Client: Which surface of the target does this antibody cover?

Consultant: A largely helical patch of a Rhodopirellula protein annotated as "signal peptide and transmembrane protein", possibly one domain of it. The patch mixes hydrophobic and acidic side chains and takes in a loop near the N-terminus. All the structures and binding outcomes here are computed; none is measured.

Client: The target sequence is: MSSNSPSQRPPANELTAEELILQMEVEEVQELLGDMGFDPRPEFARGIQQLVASLGSLDAAIIALQDNLVQRRAA

The starting Fv, numbered sequentially along each chain, is: VH: EVQLVQSGAEVKKPGESLKISCKGSGYTFTHILTGWVRQMPGKGLEWMGIISLYDLDARYSPSFQGQVTISADKSITTAYLQWSSLKASDTAMYYCARAKALIPRFYWGQGTLVTVSS VL: DIVMTQTPLSSPVTLGQPASISCRSSQSLVAYFSIQRLSWLQQRPGQPPRLLIYDASKRASGVPDRFSGSGAGTDFTLKISRVEAEDVGVYYCMQVSQTPYTFGGGTKVEIK

Folding the sequences together gives this model.
Amino acid sequence: MSSNSPSQRPPANELTAEELILQMEVEEVQELLGDMGFDPRPEFARGIQQLVASLGSLDAAIIALQDNLVQRRAA
Amino acid sequence: EVQLVQSGAEVKKPGESLKISCKGSGYTFTHILTGWVRQMPGKGLEWMGIISLYDLDARYSPSFQGQVTISADKSITTAYLQWSSLKASDTAMYYCARAKALIPRFYWGQGTLVTVSS
Amino acid sequence: DIVMTQTPLSSPVTLGQPASISCRSSQSLVAYFSIQRLSWLQQRPGQPPRLLIYDASKRASGVPDRFSGSGAGTDFTLKISRVEAEDVGVYYCMQVSQTPYTFGGGTKVEIK
């Protein structure tokens, strides 16, 4: 059990960007996307949350979302 | 535009308690961070600590740990800075500063002057 | 804690001439998307701090284009291309990469 003693849940001001994204409401993620220069639509915000959950990286999730958007426009 | 309004100036004696406030308006964002900053007369800026309005957990810079209490009431988007027993050396201007989590654009309050003299 | 070292301490400048302020951090301030978690603040006499520059190089709303920020990693610079009387005050760099957030010691800009 000693390896599991990272103990308590860290406060919100100490969470990683990935951890914060996953606990945020969709509307908050939309505001982040807009601030970063991306389209702030709800489906993109939910998409980022899903990609962060599966990929474990905000950078990777945004790259994957950008690739998905390019492919959808070409289709 | 987000606005921060701090409580008014205070004149206190050593040993008295004090609680000052910083109220924000216009927020729908739940992961709001509020920090407190001290500026002693003629000196620079010192980060005292920070609180998340989401989980109300406060963290302090080492030199302020145990010296003050940072708290908040998220129902009115207000953060507080509190002393149980003021010292003359607490005489300073106190600023609050707010940002959304992950968007590190701090907006500053107007300041609260605290004067502690015997 | 990240230590912020700011130079010069004082910058007397002839009106209309440029000013340059340096800030160095003890650790890299790079975050996700290569964003530099460095802000510049202006504090005019008797006023609260005002955000000038965020993310090392982006001007805050209402900040004149004579103010510019640059740098990456641990070395950052604020430039004022043509100093005006209203630019008198103390300028601080602030790292917002990790708590506790920390400030440089300040640079007093004054007209000589």
């Amino acid at each position: 059990m000693s390896s599991n003693s990272p103990s308590q849940r860290p406060p919100a001001n100490e969470l990683t960007a990935e951890e914060l994204i996953l606990q945020m409401e969709v509307e908050e993620v939309q505001e982040l996307l807009g601030d970063m220069g991306f389209d702030p639509r709800p489906e993109f915000a939910r998409g980022i949350q899903q990609l962060v959950a599966s990929l474990g990286s905000l950078d990777a999730a945004i790259i994957a979302l950008q690739d998905n958007l390019v492919q959808r426009r070409a289709a | 535009e987000v606005q921060l309004v701090q409580s008014g100036a205070e004149v206190k004696k050593p040993g008295e308690s004090l609680k000052i406030s910083c109220k924000g308006s216009g927020y729908t964002f739940t992961h709001i961070l509020t920090g407190w900053v001290r500026q002693m007369p003629g000196k620079g800026l010192e980060w005292m600590g920070i609180i998340s309005l989401y989980d109300l957990d406060a963290r302090y810079s080492p030199s302020f740990q145990g010296q003050v209490t940072i708290s908040a009431d998220k129902s009115i988007t207000t953060a507080y800075l509190q002393w149980s027993s003021l010292k003359a050396s607490d005489t300073a201007m106190y600023y609050c500063a707010r940002a959304k989590a992950l968007i590190p654009r701090f907006y500053w309050g107007q300041g609260t002057l605290v004067t502690v003299s015997s | 804690d990240i230590v912020m070292t700011q130079t010069p301490l004082s910058s007397p400048v002839t009106l209309g001439q440029p000013a340059s302020i340096s800030c160095r951090s003890s650790q890299s301030l790079v975050a996700y998307f290569s964003i530099q978690r460095l802000s510049w603040l202006q504090q005019r006499p008797g006023q609260p701090p005002r955000l000038l520059i965020y993310d090392a190089s982006k001007r805050a709303s209402g900040v004149p284009d004579r103010f510019s920020g640059s740098g990456a990693g641990t070395d950052f610079t604020l430039k004022i291309s043509r100093v005006e009387a209203e630019d008198v005050g103390v300028y601080y760099c602030m790292q917002v990469s990790q708590t506790p957030y920390t400030f440089g010691g300040g640079t007093k800009v004054e007209i000589k």

Tell me whether VH R105N affects how it binds the target.

Consultant: It seems to: predicted binding weakens. VH Arg105, in CDR-H3, only grazes the target's Asp35, and with asparagine the complex has no reliable pose. So slight a contact explains little, though losing a positive charge near an acid may matter. The starting design remains the current lead.

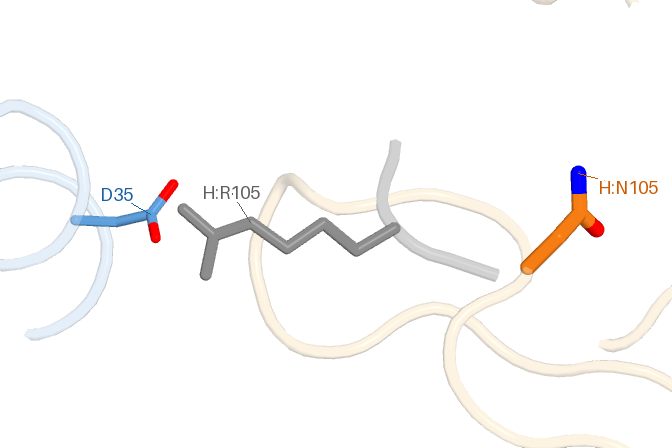
VH R105N overlaid on the earlier pose beside target Asp35, with the old side chain gray, the new one orange and the target's residues blue. In every panel, a dashed line is a polar contact in that particular model; some don't hold up in repeat predictions, and the text doesn't count them.

Client: What is your verdict on VH R105N/VL F33M: a help, a hindrance, or neither?

Consultant: A hindrance, as modelled. VL Phe33, in CDR-L1, rests against target Phe38 and Ile62 and makes a backbone hydrogen bond to Asp59. The variant cannot be placed with confidence. Since R105N already fares worse alone, the methionine's share is unclear.

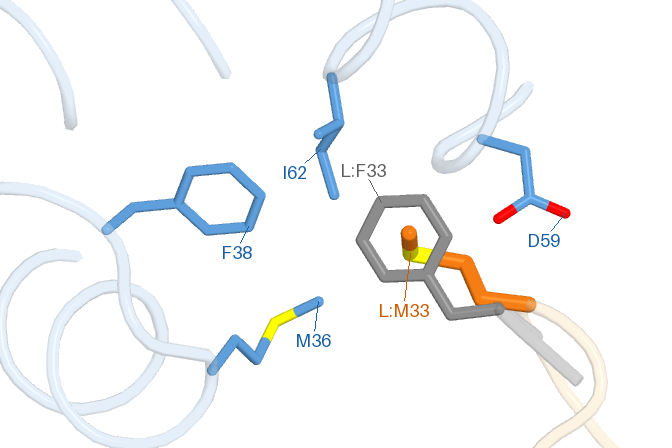
VL F33M overlaid on the earlier pose, with target Met36, Phe38, Asp59 and Ile62.

Client: Hypothetically, would VH H31L make binding worse or better?

Consultant: Worse, by prediction. VH His31, in CDR-H1, hydrogen-bonds to target Gln23 and Glu28 and touches Met24. Leucine's side chain cannot form hydrogen bonds, which may be why no convincing pose emerges.

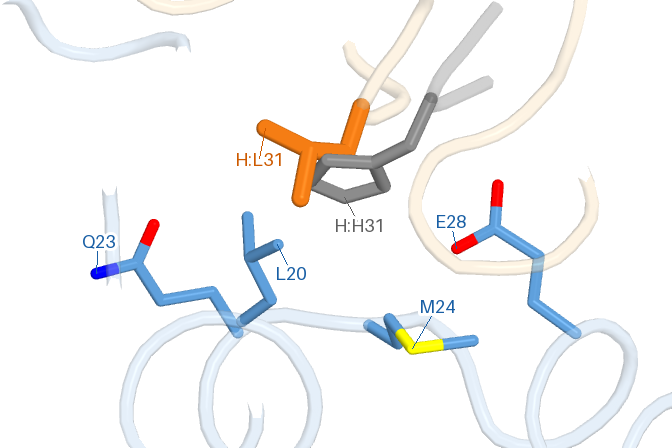
VH H31L with target Leu20, Gln23, Met24 and Glu28.

Client: Would VH L102W help or hurt the interaction?

Consultant: It is expected to hurt. VH Leu102, in CDR-H3, nestles among target Ala17, Leu20, Ile21 and Leu32. Tryptophan leaves the pose uncertain; it is probably too bulky for this hydrophobic hollow between helices.

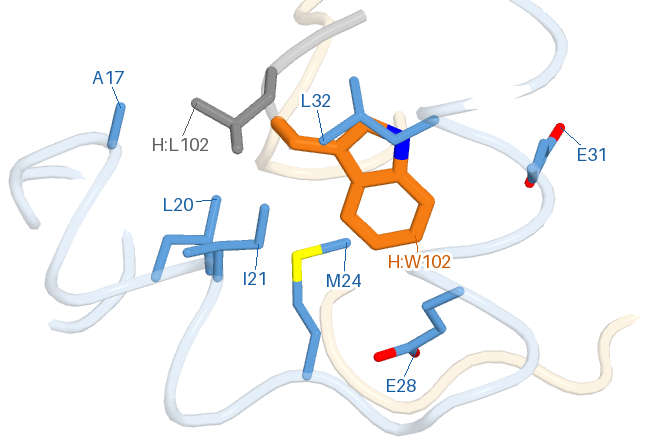
VH L102W with target Ala17, Leu20, Ile21 and Leu32.

Client: Tell me whether VH H31Q/R59V affects binding.

Consultant: It seems to: modelled binding weakens. Besides replacing His31, this removes VH Arg59, which lies along target Pro11, Asn13 and Glu14. Short, neutral valine seems a poor substitute beside a glutamate, but there is no dependable pose, and neither edit can be blamed alone.

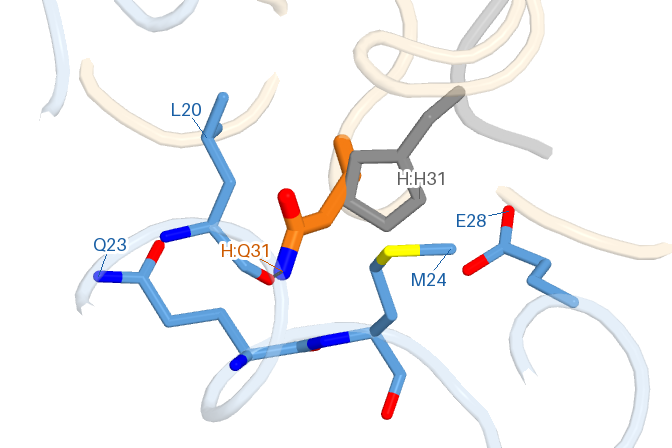
VH H31Q with target Leu20, Gln23, Met24 and Glu28.

Client: Could you give me your verdict on VL Y32I?

Consultant: A predicted hindrance. VL Tyr32, in CDR-L1, covers target Met36, Leu58 and Asp59, whereas the isoleucine variant finds no clear placement. Spanning that patch may take a broad ring.

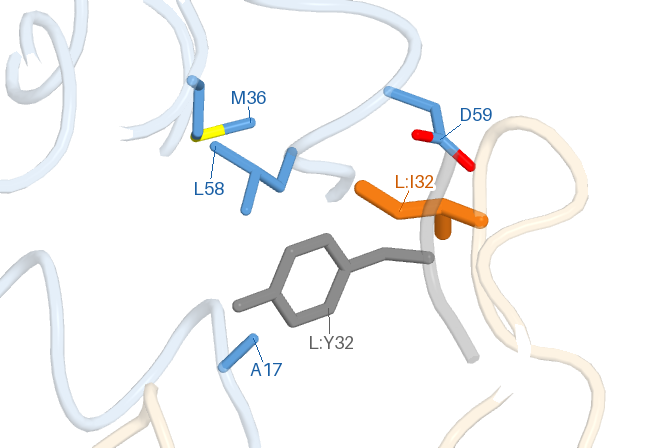
VL Y32I overlaid on the earlier pose, with target Ala17, Met36, Leu58 and Asp59.

Client: Would VH F29K make this a worse binder or a better one?

Consultant: Worse, as computed. VH Phe29, in CDR-H1, leans on target Met24 and Glu28. Lysine might look suited to the glutamate, yet the pose becomes unreliable, suggesting that ring packing matters more here than charge.

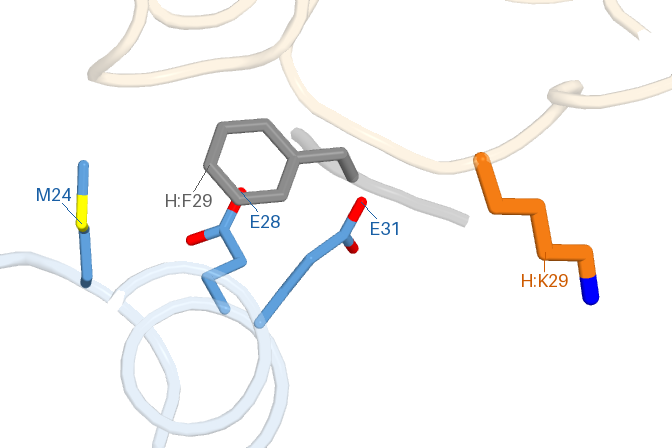
VH F29K overlaid on the earlier pose, with target Met24, Glu28 and Glu31.

Client: Would VH D57V help or hurt?

Consultant: Help, and by a large predicted margin. VH Asp57, in CDR-H2, hardly reaches target Pro11 and Asn13; valine sits against Pro11 and makes a backbone hydrogen bond to Asn13. A nonpolar side chain probably suits the proline ring better. VH Tyr54 and Asp55 also gain contact with target Ala12, and VH Ile103 with target Glu31, although VH His31 loses a hydrogen bond to Glu28. This variant becomes the current lead.

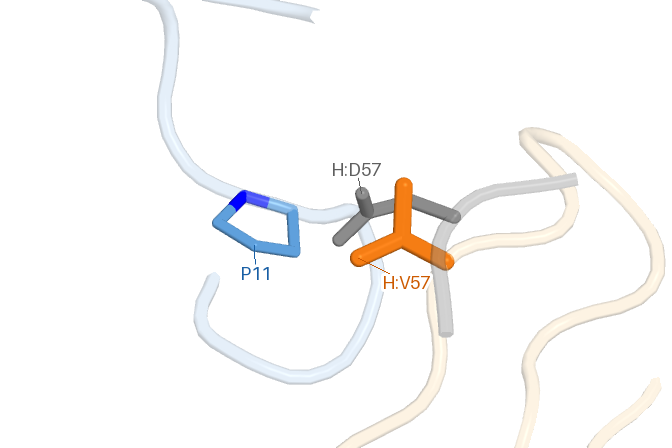
VH D57V with target Pro11.

Client: Tell me whether adding VH F29Y/VL S97L affects binding.

Consultant: It seems to: predicted binding improves. Where VH Phe29 meets target Met24 and Glu28, tyrosine meets Glu28 and Glu31, and VH His31 regains hydrogen bonding to Glu28. VL position 97, in CDR-L3, makes no lasting target contact as serine or leucine. Contacts from VH His31 to target Leu20 and VL Phe33 to target Gln66 drop away. Tyrosine is the more visible change, but neither edit is isolated. Both join the current lead.

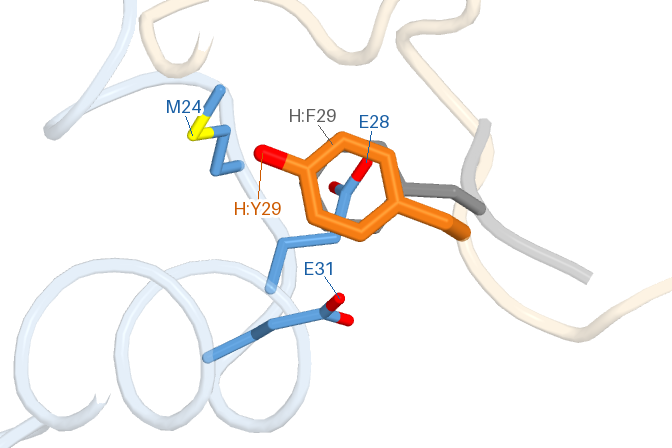
VH F29Y with target Met24, Glu28 and Glu31.

Client: Is VH Y29W/V57L a help, a hindrance, or neither?

Consultant: A hindrance, by prediction. Tryptophan keeps target Glu28 and Glu31 and adds Met24, while leucine reproduces valine's contacts. Some packing appears elsewhere, but VH His31 loses its contact with Met24 and its hydrogen bonds to Glu28. That disturbance could be the cost, whichever edit causes it.

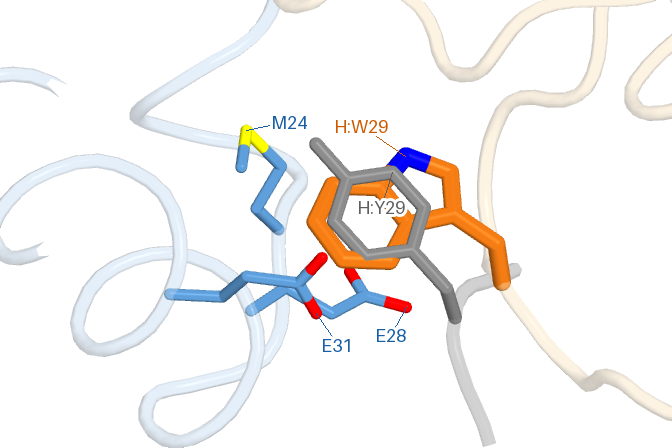
VH Y29W with target Met24, Glu28 and Glu31.

Client: Hypothetically, would VH D55I make binding worse or better?

Consultant: Far worse, as modelled. VH Asp55, in CDR-H2, touches target Ala12 and hydrogen-bonds to its backbone. Isoleucine cannot supply that bond, and no trustworthy pose remains. The aspartate probably helps pin the target's loop.

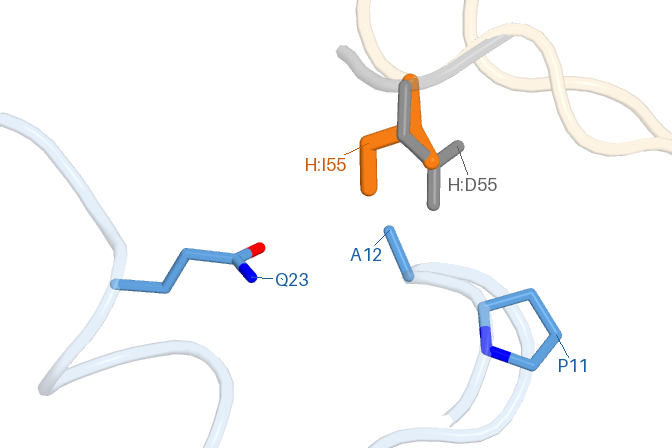
VH D55I overlaid on the earlier pose, with target Pro11, Ala12 and Gln23.

Client: Would VH I50D help or hurt the interaction?

Consultant: It is predicted to hurt badly. VH Ile50, in CDR-H2, lies against target Asn13; with aspartate, the complex is unresolved. A charge in this probably sheltered spot may be costly, or may unsettle the antibody's loop.

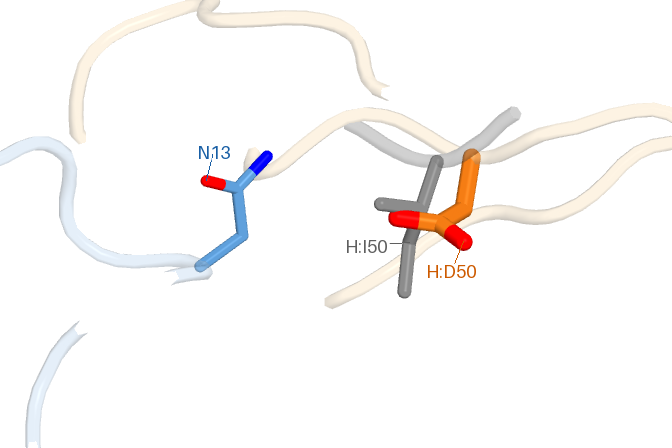
VH I50D with target Asn13.

Client: Tell me whether VH Y29S/VL F33Y affects binding.

Consultant: It seems to: computed binding weakens sharply. VH Ser29 touches and hydrogen-bonds to target Glu28 but lacks the ring's contact with Glu31. VL Tyr33 retains phenylalanine's contacts with target Met36, Phe38, Ile62 and Asp59, and adds a hydrogen bond to Gln66. New hydrogen bonds evidently guarantee nothing. The missing VH ring is a plausible cause, though the effects aren't separated.

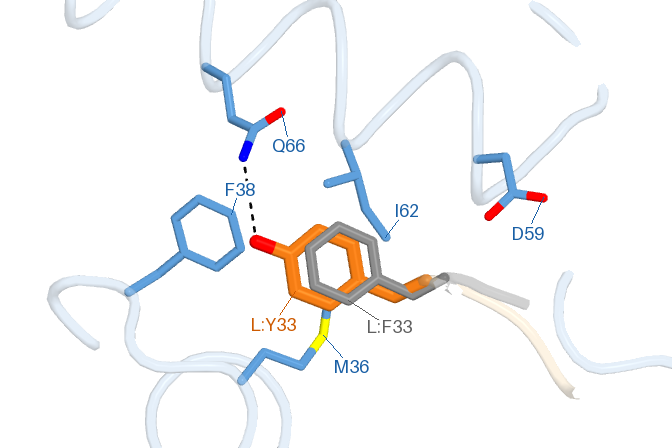
VL F33Y with target Met36, Phe38, Asp59, Ile62 and Gln66.

Client: And your verdict on VH Y54Q?

Consultant: A large hindrance, the predictions say. VH Tyr54, in CDR-H2, rests on target Gln23, whereas glutamine holds no steady contact. VL Phe33 gains packing against target Asp59, apparently without compensating. The rigid ring likely offers a surface that flexible glutamine cannot.

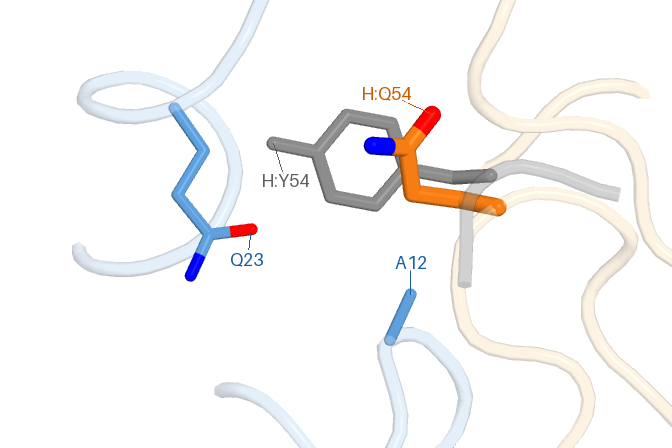
VH Y54Q with target Ala12 and Gln23.

Client: Would VH T30K make binding worse or better?

Consultant: Better, as modelled. VH Thr30, in CDR-H1, hydrogen-bonds to target Glu28 through both side chain and backbone. Lysine keeps the backbone bond, lies along Glu25 and Glu28, and forms a salt bridge with Glu25. Its reach and charge seem to suit this acidic edge, although VH Lys100 loses packing against target Glu31. The current lead takes on this edit.

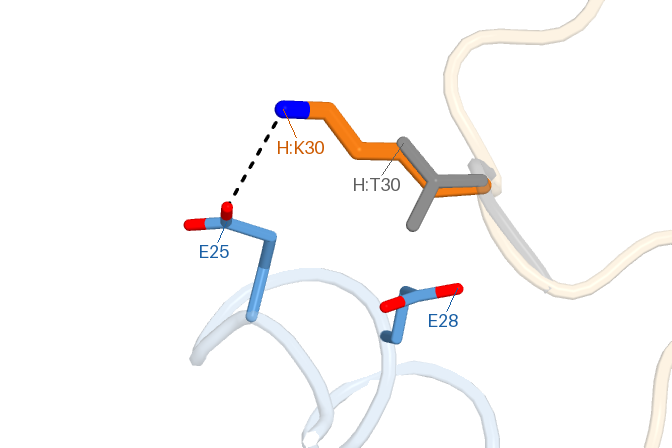
VH T30K with target Glu25 and Glu28.

Client: Would VH K100E help or hurt?

Consultant: Hurt, and greatly, by prediction. VH Lys100, in CDR-H3, still forms a salt bridge with target Glu31. Glutamate presumably turns attraction into repulsion, and the variant has no credible pose.

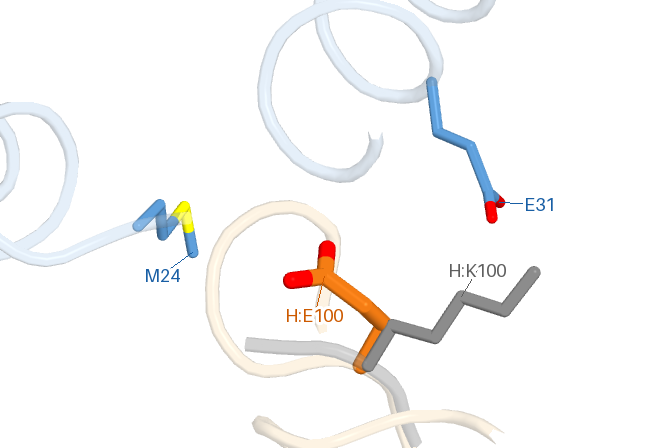
VH K100E overlaid on the earlier pose, with target Met24 and Glu31.

Client: Tell me whether VH Y29S/VL Y32L affects binding.

Consultant: It seems to: predicted binding is far weaker. In the current lead, VH Tyr29 covers target Met24, Glu28 and Glu31, and VL Tyr32 covers target Ala17, Met36 and Leu58. Without both rings, the placement is uncertain. That fits the earlier ring losses at these positions, though it doesn't show which matters more.

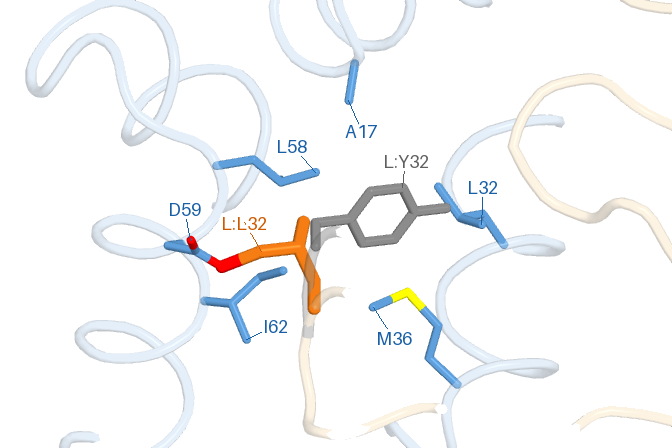
VL Y32L with target Ala17, Met36, Leu58 and Asp59.

Client: Which design comes out best overall?

Consultant: The one carrying VH F29Y/T30K/D57V and VL S97L. It is predicted to bind far better than the start, with a confidently modelled interface. Its sequence is: VH: EVQLVQSGAEVKKPGESLKISCKGSGYTYKHILTGWVRQMPGKGLEWMGIISLYDLVARYSPSFQGQVTISADKSITTAYLQWSSLKASDTAMYYCARAKALIPRFYWGQGTLVTVSS VL: DIVMTQTPLSSPVTLGQPASISCRSSQSLVAYFSIQRLSWLQQRPGQPPRLLIYDASKRASGVPDRFSGSGAGTDFTLKISRVEAEDVGVYYCMQVLQTPYTFGGGTKVEIK

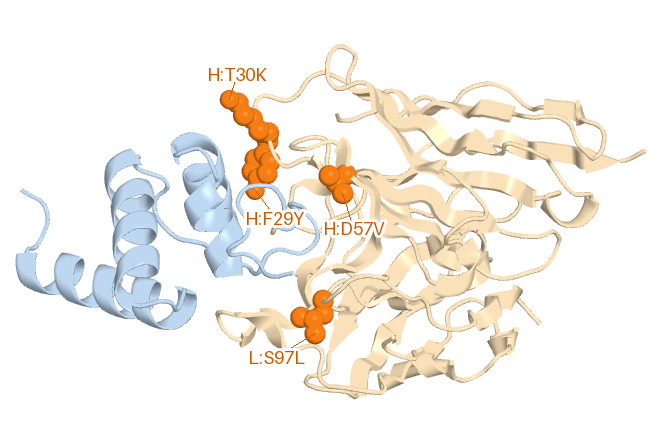
The whole final complex, with the target pale blue, the binder pale orange and the side chains that differ from the start as orange spheres.

Client: So what does this target want from a binder?

Consultant: The predictions favor a fitted hydrophobic centre: VH Leu102 among the target's helices, VH Ile103 beside it, and the rings of VL Tyr32 and Phe33 around target Met36. They also favor rings at VH 29 and 54, with tyrosine at both in the best design.

Around that centre, they favor positive side chains facing acids: VH Lys30, Arg59, Lys100 and Arg105 pair with target Glu25, Glu14, Glu31 and Asp35, respectively. VH His31 supplies hydrogen bonds to target Gln23 and Glu28. Along the target's N-terminal loop, the preferences are local: nonpolar residues at VH 50 and 57, but aspartate at VH 55 to bond with the backbone.

They argue against oversizing VH Leu102, stripping away the aromatic rings, removing or reversing those positive charges, and replacing VH His31 or Asp55 with a purely hydrophobic side chain.